# Antibody Fv substitutions against a DUF192 domain-containing protein

Target, a DUF192 domain-containing protein from Bacilli: MSGVHFFVGGEILIATLSHSENVIAKNVKKAYSFPKRLRGLLFTKSLDPHSGIHIKPCRSVHTYFMKYPIDIVYLDKQNRIVGLEHFVSPGKRGLHFESAYSVLELAAGRIEELGLQEGQPINIKPKGEKAS

Starting Fv, numbered sequentially along each chain: VH: DVQLQESGPSLVKPSQTLSLTCSVTGDSGGKFVVSWIRKFPGNRLEYMGYVLSKQNPYYNPSLKSRISITRDTSKNQYYLDLNSVTTEDTATYYCANLTFIYWGQGTLVTVSA VL: DIVLTQSPATLSVTPGNSVSLSCRASQSVGQYLHWYQQKSHESPRLLIKAASQRASGIPSRFSGSGSGTDFTLSINSVETEDFGMYFCQQILSNPFTFGGGTKLEIK

The predicted pose of the binder on its target:
Amino acid sequence: MSGVHFFVGGEILIATLSHSENVIAKNVKKAYSFPKRLRGLLFTKSLDPHSGIHIKPCRSVHTYFMKYPIDIVYLDKQNRIVGLEHFVSPGKRGLHFESAYSVLELAAGRIEELGLQEGQPINIKPKGEKAS
Amino acid sequence: DVQLQESGPSLVKPSQTLSLTCSVTGDSGGKFVVSWIRKFPGNRLEYMGYVLSKQNPYYNPSLKSRISITRDTSKNQYYLDLNSVTTEDTATYYCANLTFIYWGQGTLVTVSA
Amino acid sequence: DIVLTQSPATLSVTPGNSVSLSCRASQSVGQYLHWYQQKSHESPRLLIKAASQRASGIPSRFSGSGSGTDFTLSINSVETEDFGMYFCQQILSNPFTFGGGTKLEIK
Repeated sequence: MSGVHFFVGGEILIATLSHSENVIAKNVKKAYSFPKRLRGLLFTKSLDPHSGIHIKPCRSVHTYFMKYPIDIVYLDKQNRIVGLEHFVSPGKRGLHFESAYSVLELAAGRIEELGLQEGQPINIKPKGEKAS
Repeated sequence: DVQLQESGPSLVKPSQTLSLTCSVTGDSGGKFVVSWIRKFPGNRLEYMGYVLSKQNPYYNPSLKSRISITRDTSKNQYYLDLNSVTTEDTATYYCANLTFIYWGQGTLVTVSA
Repeated sequence: DIVLTQSPATLSVTPGNSVSLSCRASQSVGQYLHWYQQKSHESPRLLIKAASQRASGIPSRFSGSGSGTDFTLSINSVETEDFGMYFCQQILSNPFTFGGGTKLEIK
């Protein structure tokens, strides 16, 4: 074994809708450090429907060098949805949303499947912690 | 239950504008994004485009100068306008959501003098 | 645009037999390919999403496989209700193009 995988409790997150506790994604990668924010989902080959990445701080993203389409959820500092982009193809720049502070990237189609809408608050917390 | 239904004229004369409406019921939050697809005689399907919230459309480049897709969120209705039609625009027109799970029944539009 | 070529154009089969339908893309689409069934006078019905995932309510005799440029829809033990048109669609990038279709008909 050439290395040790340490999962500190906050490295993998779960995202849920605050009011219904409906699961948005069960396996959300945390991208809060500068190198992780730069890398995002670039150079990955696919995104499982229950997976995503939360990029914080982040106001806008792009899909250059992506291999697949994604859905993009823009969040303010209180984790309320302030913007949504559906089925963003590879090779595109994301939109700009004035109050965005972080971004949740999901598999394409998830926004519509879950009925996500601007103004909805979401919870993003370490997987394995009980809701508080 | 989400239901989509196309409506509009079944006959349009060449050079006129083809105008269709997609009505969505059962989507009480207005969460669905509707796209337009058409099927030509001979079973060829063509993806036409959609409009996202805040007037962010995508149009198939083959139709870009002639197509307009708009929405009225208060009515849960989506509108397709196709300008300067020819007989080659004769097709069955469908609306569908972006995940392609829900489709309208389709409406045949014939372009004929 | 990404061109999808379906073959054969027509496939005749006796109910109870199994068949495979082909869809080939002009460039890699990864796994971002859907399959549809369309019967006469009906709307397209999503069968398989993302190359291999059956849509809700689709019988287990339908399955999809492949990735990149070569995709297969398999129907194990064809039933009389399965006859009709089958289309593939890529959803990698706009425009989300469709294949030309395969007609499945009774032998």

All structures and binding outcomes here were predicted by computation, and none was measured.

1. The first candidate combined heavy-chain N97R+L98F with light-chain F96I. In CDR-H3, N97 had hydrogen-bonded to target E112, while L98 lay against target H86 and F87 and bonded to E112 through its backbone. Light-chain F96 also met F87. The candidate ranked far below the starting design. No reliable binding mode emerged, so crowding by the larger CDR-H3 side chains was only a possible explanation.

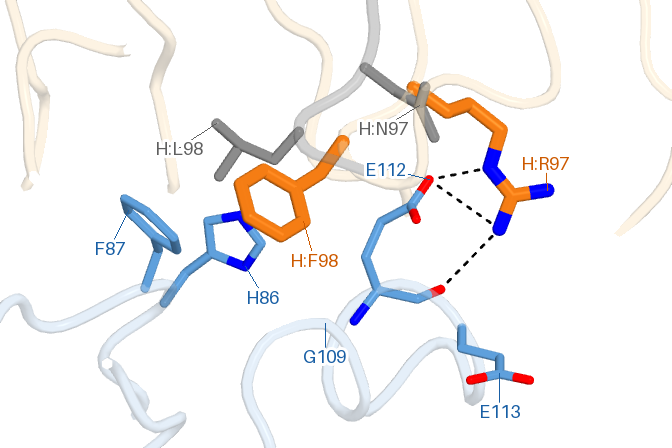
Heavy-chain L98F and N97R near target H86, F87 and E112, with old side chains gray, new ones orange and target residues blue. In every panel, a dashed line is a polar contact in that particular model; some don't hold up in repeat predictions, and the text doesn't count them.

2. Next came heavy-chain F32Y+V33N+L98Q with light-chain I91L. In CDR-H1, F32 had rested on target E112, and V33 had touched target H86 and made a backbone hydrogen bond to E112. L98 covered H86 and F87, and I91 grazed target P69 and F87. Predicted affinity decreased sharply. The Fv could not be placed with confidence, perhaps because polar amides made poor replacements for two hydrocarbon contacts.

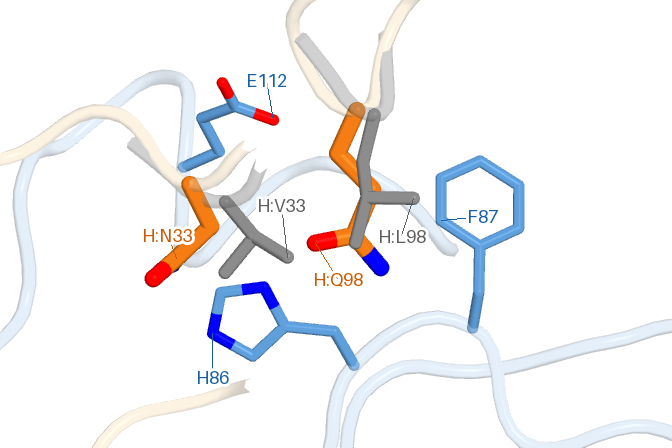
Heavy-chain L98Q and V33N with target H86, F87 and E112.

3. Heavy-chain L98E was paired with light-chain L92H, whose leucine in CDR-L3 had leaned on target Y68. This candidate was expected to be a weaker binder than the start. Its orientation was uncertain, although a carboxylate would plausibly be unwelcome between the target's F87 ring and acidic E112.

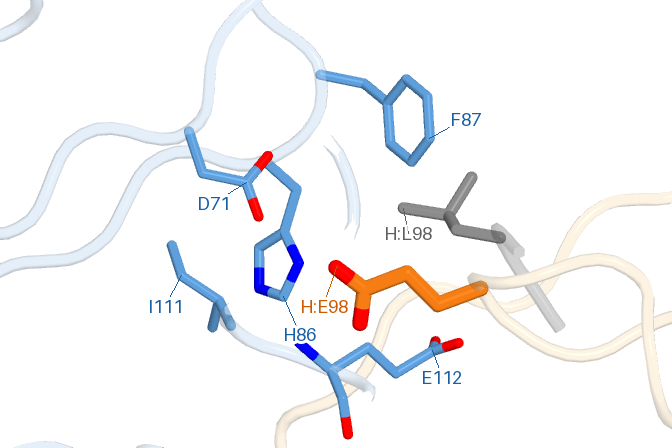
Heavy-chain L98E, laid onto the earlier design's pose, with target H86, F87 and E112.

4. Heavy-chain F32W and light-chain Y32L replaced two aromatic residues, the first adjoining target E112 and the second, in CDR-L1, lying against target Y68 and P69. The pair was predicted to destabilize the complex severely. No dependable pose remained to show whether the enlarged ring or the missing one mattered more.

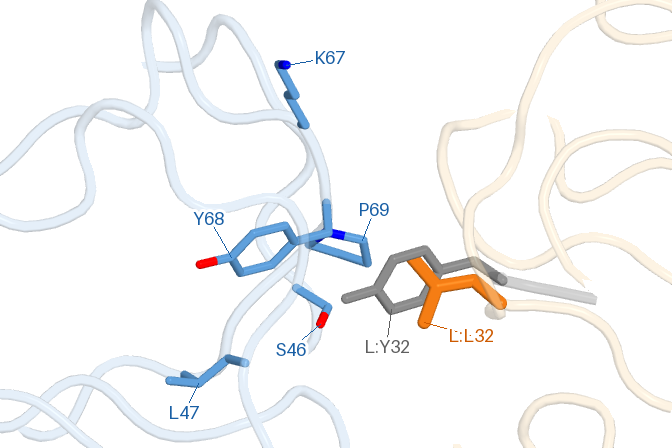
Light-chain Y32L with target K67, Y68 and P69.

5. This candidate joined heavy-chain N56D, at a CDR-H2 position that brushed target L95, to light-chain F96W, at the contact with target F87. The modelled interface improved, and both substitutions were kept. W96 still met F87, possibly offering it a broader aromatic face. D56 had no persistent partner, but neighboring Q55 now lay against target E85 and H86 and hydrogen-bonded to the H86 backbone. Either substitution could have supplied the gain.

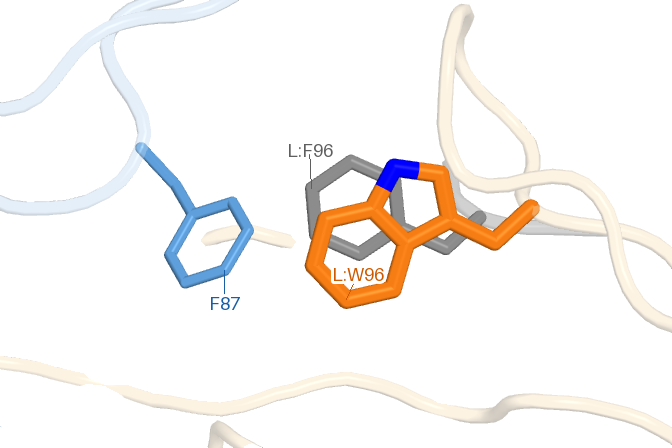
Light-chain F96W with target F87.

6. Heavy-chain Y50Q+N97Y was tried with light-chain W96Y. Y50 had lightly touched target H86 and F87, N97 had bonded to target E112, and W96 had rested on F87. The result ranked far lower than candidate 5. Q50 lost contact, Y97 touched E112 without the hydrogen bond, and Y96 only skimmed F87 and target S89. Thinner aromatic packing and the missing bond probably both cost something.

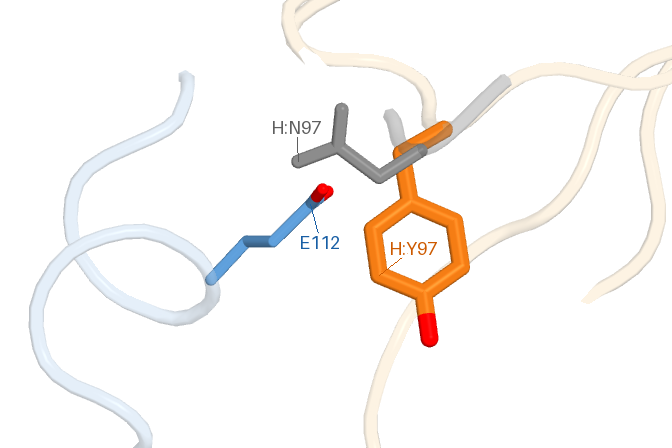
Heavy-chain N97Y with target E112.

7. In heavy-chain G30R+F32Y+L52Y, the original glycine had scarcely reached target Q117, the phenylalanine had met target E112, and the leucine had met target H86. Predicted affinity increased, making this the best design so far. R30 hydrogen-bonded to the backbone of the target's helical E112 and E113 and lay against G115. Y32 stayed on E112, Y52 spanned target L84 and H86, and heavy-chain Y50 gained a bond to the H86 backbone. Arginine suits backbone carbonyls, and the added contacts apparently outweighed losses that included heavy-chain K54's salt bridge to target E118.

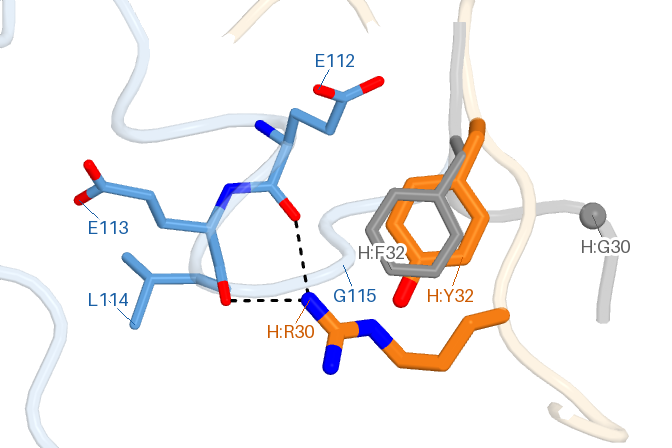
Heavy-chain G30R and F32Y with target E112, E113 and G115, the old binder laid onto the new pose.

8. Heavy-chain Q55R+Y58H+T99R was combined with light-chain Y32F. Q55 had engaged target E85 and H86, Y58 had no regular partner, T99 had met target G109 and bonded to E112 through its backbone, and Y32 had touched target Y68. Predicted affinity was essentially unchanged, and candidate 7 was retained. R99 formed a salt bridge with E112, R55 shifted to target L95 and H96, and F32 covered Y68 and P69. The bridge may have been offset as heavy-chain V33 lost its bond to E112 and heavy-chain D56 approached the like-charged E85.

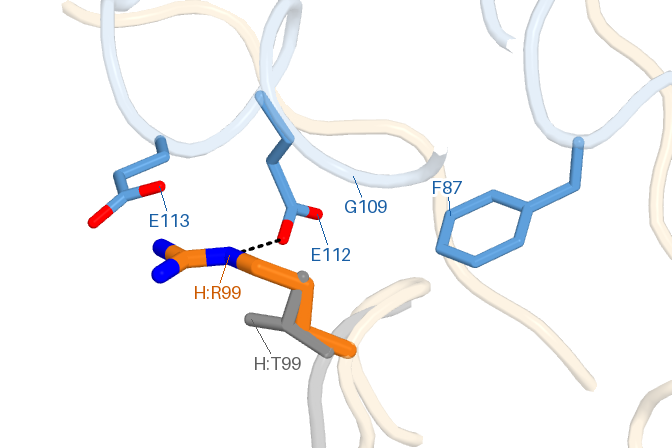
Heavy-chain T99R with target G109, E112 and E113.

9. Heavy-chain V33A+Q55R and light-chain I91T altered a valine touching target H86 and E112, a glutamine on target E85 and H86, and an isoleucine grazing target P69 and F87. A much weaker binder was predicted. A33 kept the valine's contacts, R55 again moved to target L95, and T91 grazed only P69. Since candidate 8 had accommodated R55, these modest changes did not readily explain so large a drop.

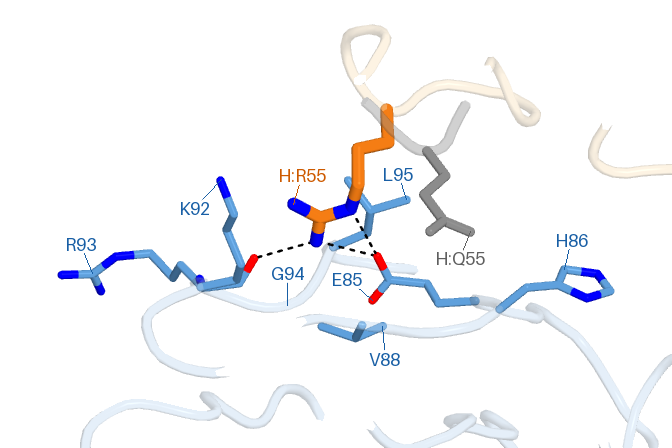
Heavy-chain Q55R with target E85, H86 and L95.

10. Heavy-chain Y32D+Y52R removed rings from target E112 and from target L84 and H86, respectively, while light-chain Y32F altered the ring on target Y68. The modelled interface deteriorated markedly. F32 kept its contact, and R52 hydrogen-bonded to the backbone of target H86 and F87 but left L84. D32 no longer met E112, and heavy-chain V33 lost its bond there. Repulsion between D32 and E112 was a plausible contributor.

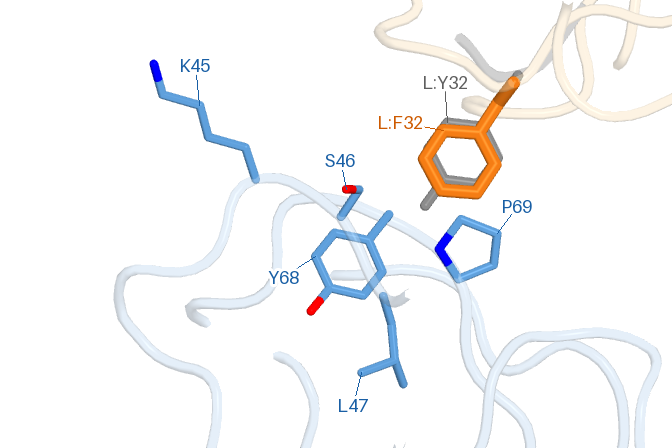
Light-chain Y32F with target Y68 and P69.

11. Heavy-chain G29D+R30Y+L98I came with light-chain Y32W. G29 had made a backbone hydrogen bond to target Q117, R30 had engaged target E112, E113 and G115, L98 had met H86, F87 and E112, and Y32 had touched Y68. The candidate ranked about level with candidate 7 and was not adopted. Y30 spread over target E112 and G115 to Q117, bonding to the L116 backbone, and W32 covered Y68 and P69. These broad rings may have compensated for D29 losing contact and I98 keeping only F87.

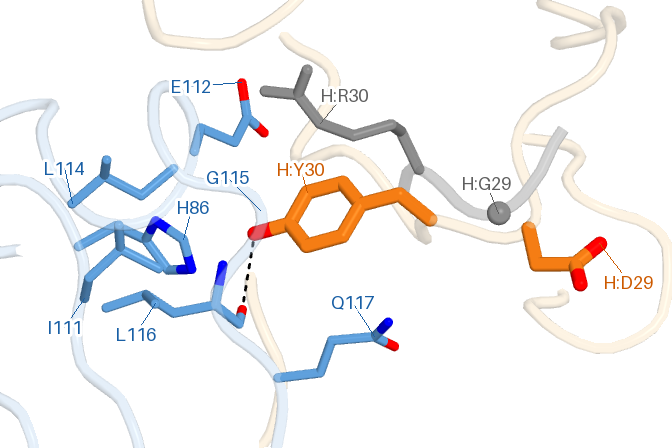
Heavy-chain R30Y and G29D with target E112, G115, L116 and Q117.

12. Heavy-chain R30K and light-chain W96G replaced the arginine beside the target helix and the tryptophan on target F87. Together they were predicted to destabilize the complex greatly. K30 merely brushed target Q117, G96 touched nothing consistently, and heavy-chain Y50 and Q55 lost their bonds to target H86. Positive charge alone seemed unable to replace arginine's several hydrogen-bond donors, and glycine left no side chain for F87.

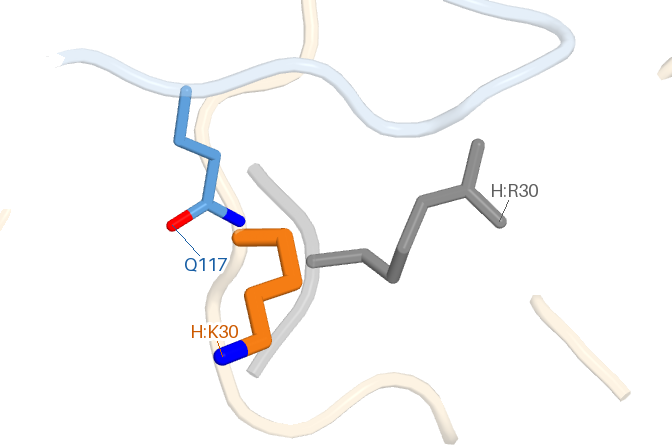
Heavy-chain R30K with target Q117, the old binder laid onto the new pose.

13. Heavy-chain G29H+R30H+Q55K changed the residues bonded to target Q117, the E112–E113 backbone and the H86 backbone, respectively. Predicted affinity decreased. H29 preserved its backbone bond, but H30 kept only target G115, and K55 touched target L95 instead of E85 and H86. Unlike the earlier tyrosine, histidine at position 30 gained nothing in exchange for the arginine's bonds, which may have contributed.

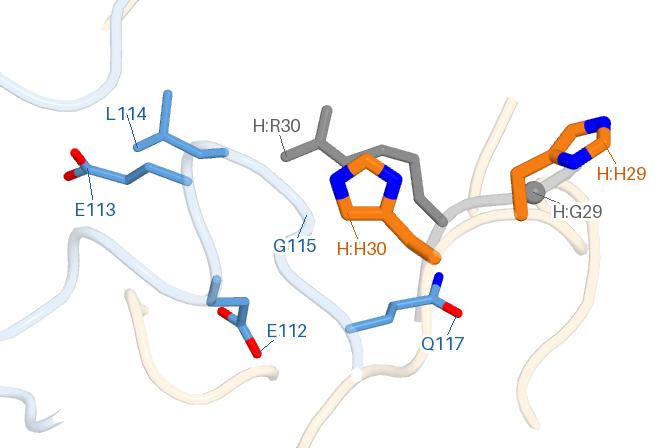
Heavy-chain R30H and G29H with target E112, E113, G115 and Q117.

14. Heavy-chain V34I+P57L was combined with light-chain I91T+N94Y. Only I91, grazing target P69 and F87, had any regular contact. This candidate ranked higher and replaced candidate 7. I34 and L57 stayed clear of the target, T91 brushed P69, and Y94 brushed target F87 and S89. Elsewhere in the heavy chain, R30 gained a salt bridge to target E112, Y52 hydrogen-bonded to target E118, and D56 took over E85 and H86 as Q55 moved to L95. The benefit therefore seemed indirect, perhaps because removing the proline let CDR-H2 settle differently.

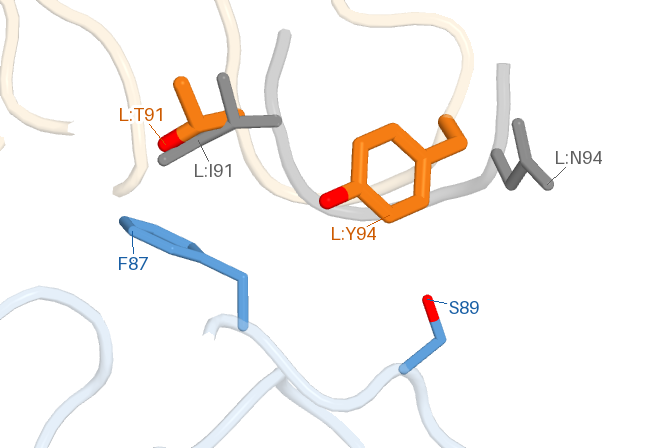
Light-chain I91T and N94Y with target F87 and S89.

15. Heavy-chain D56N was tried with light-chain T91S+L92M+W96F. D56 had lain against target E85 and H86, hydrogen-bonding to both the backbone and side chain of H86. T91 had grazed target P69, L92 had met Y68, and W96 had met F87. The candidate was expected to be a far weaker binder. The light-chain contacts persisted, but N56 bonded only to the target L84 backbone, and heavy-chain R30 and Y52 lost their salt bridge and E118 bond, respectively. Aspartate probably suited H86 better here, although the smaller ring at position 96 could also have mattered.

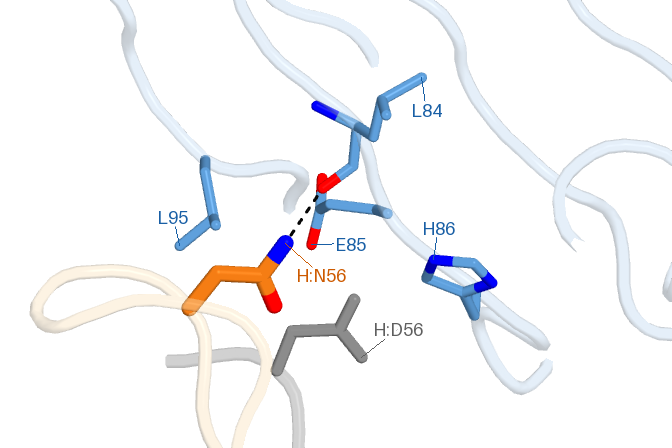
Heavy-chain D56N with target L84, E85 and H86.

Candidate 14 was the best overall, ranking far above the start with a confidently predicted interface. It carried heavy-chain G30R+F32Y+V34I+L52Y+N56D+P57L and light-chain I91T+N94Y+F96W.

Final Fv: VH: DVQLQESGPSLVKPSQTLSLTCSVTGDSGRKYVISWIRKFPGNRLEYMGYVYSKQDLYYNPSLKSRISITRDTSKNQYYLDLNSVTTEDTATYYCANLTFIYWGQGTLVTVSA VL: DIVLTQSPATLSVTPGNSVSLSCRASQSVGQYLHWYQQKSHESPRLLIKAASQRASGIPSRFSGSGSGTDFTLSINSVETEDFGMYFCQQTLSYPWTFGGGTKLEIK

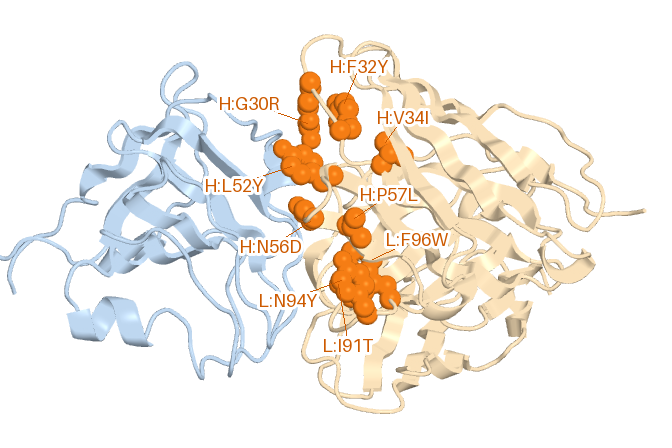
The final complex, with the target pale blue, the binder pale orange and side chains that differ from the start as orange spheres.

The predictions favored a binder built around target H86, F87 and E112, although no substitution was tested alone. H86 was best served by heavy-chain V33 and Y52 for packing and Y50 and D56 for hydrogen bonds. F87 favored aliphatic heavy-chain L98 and the large ring of light-chain W96. E112 drew a salt bridge from heavy-chain R30, a hydrogen bond from the small amide N97, and packing from T99. At the edges, the models favored an aromatic light-chain residue 32 and L92 against target Y68, with light-chain K49 pairing with target E113.

The predictions disfavored combinations that put polar residues at heavy-chain 98, bulk at heavy-chain 97, aspartate at heavy-chain 32, or lysine or histidine at heavy-chain 30, as well as those that shrank the side chain at light-chain 96.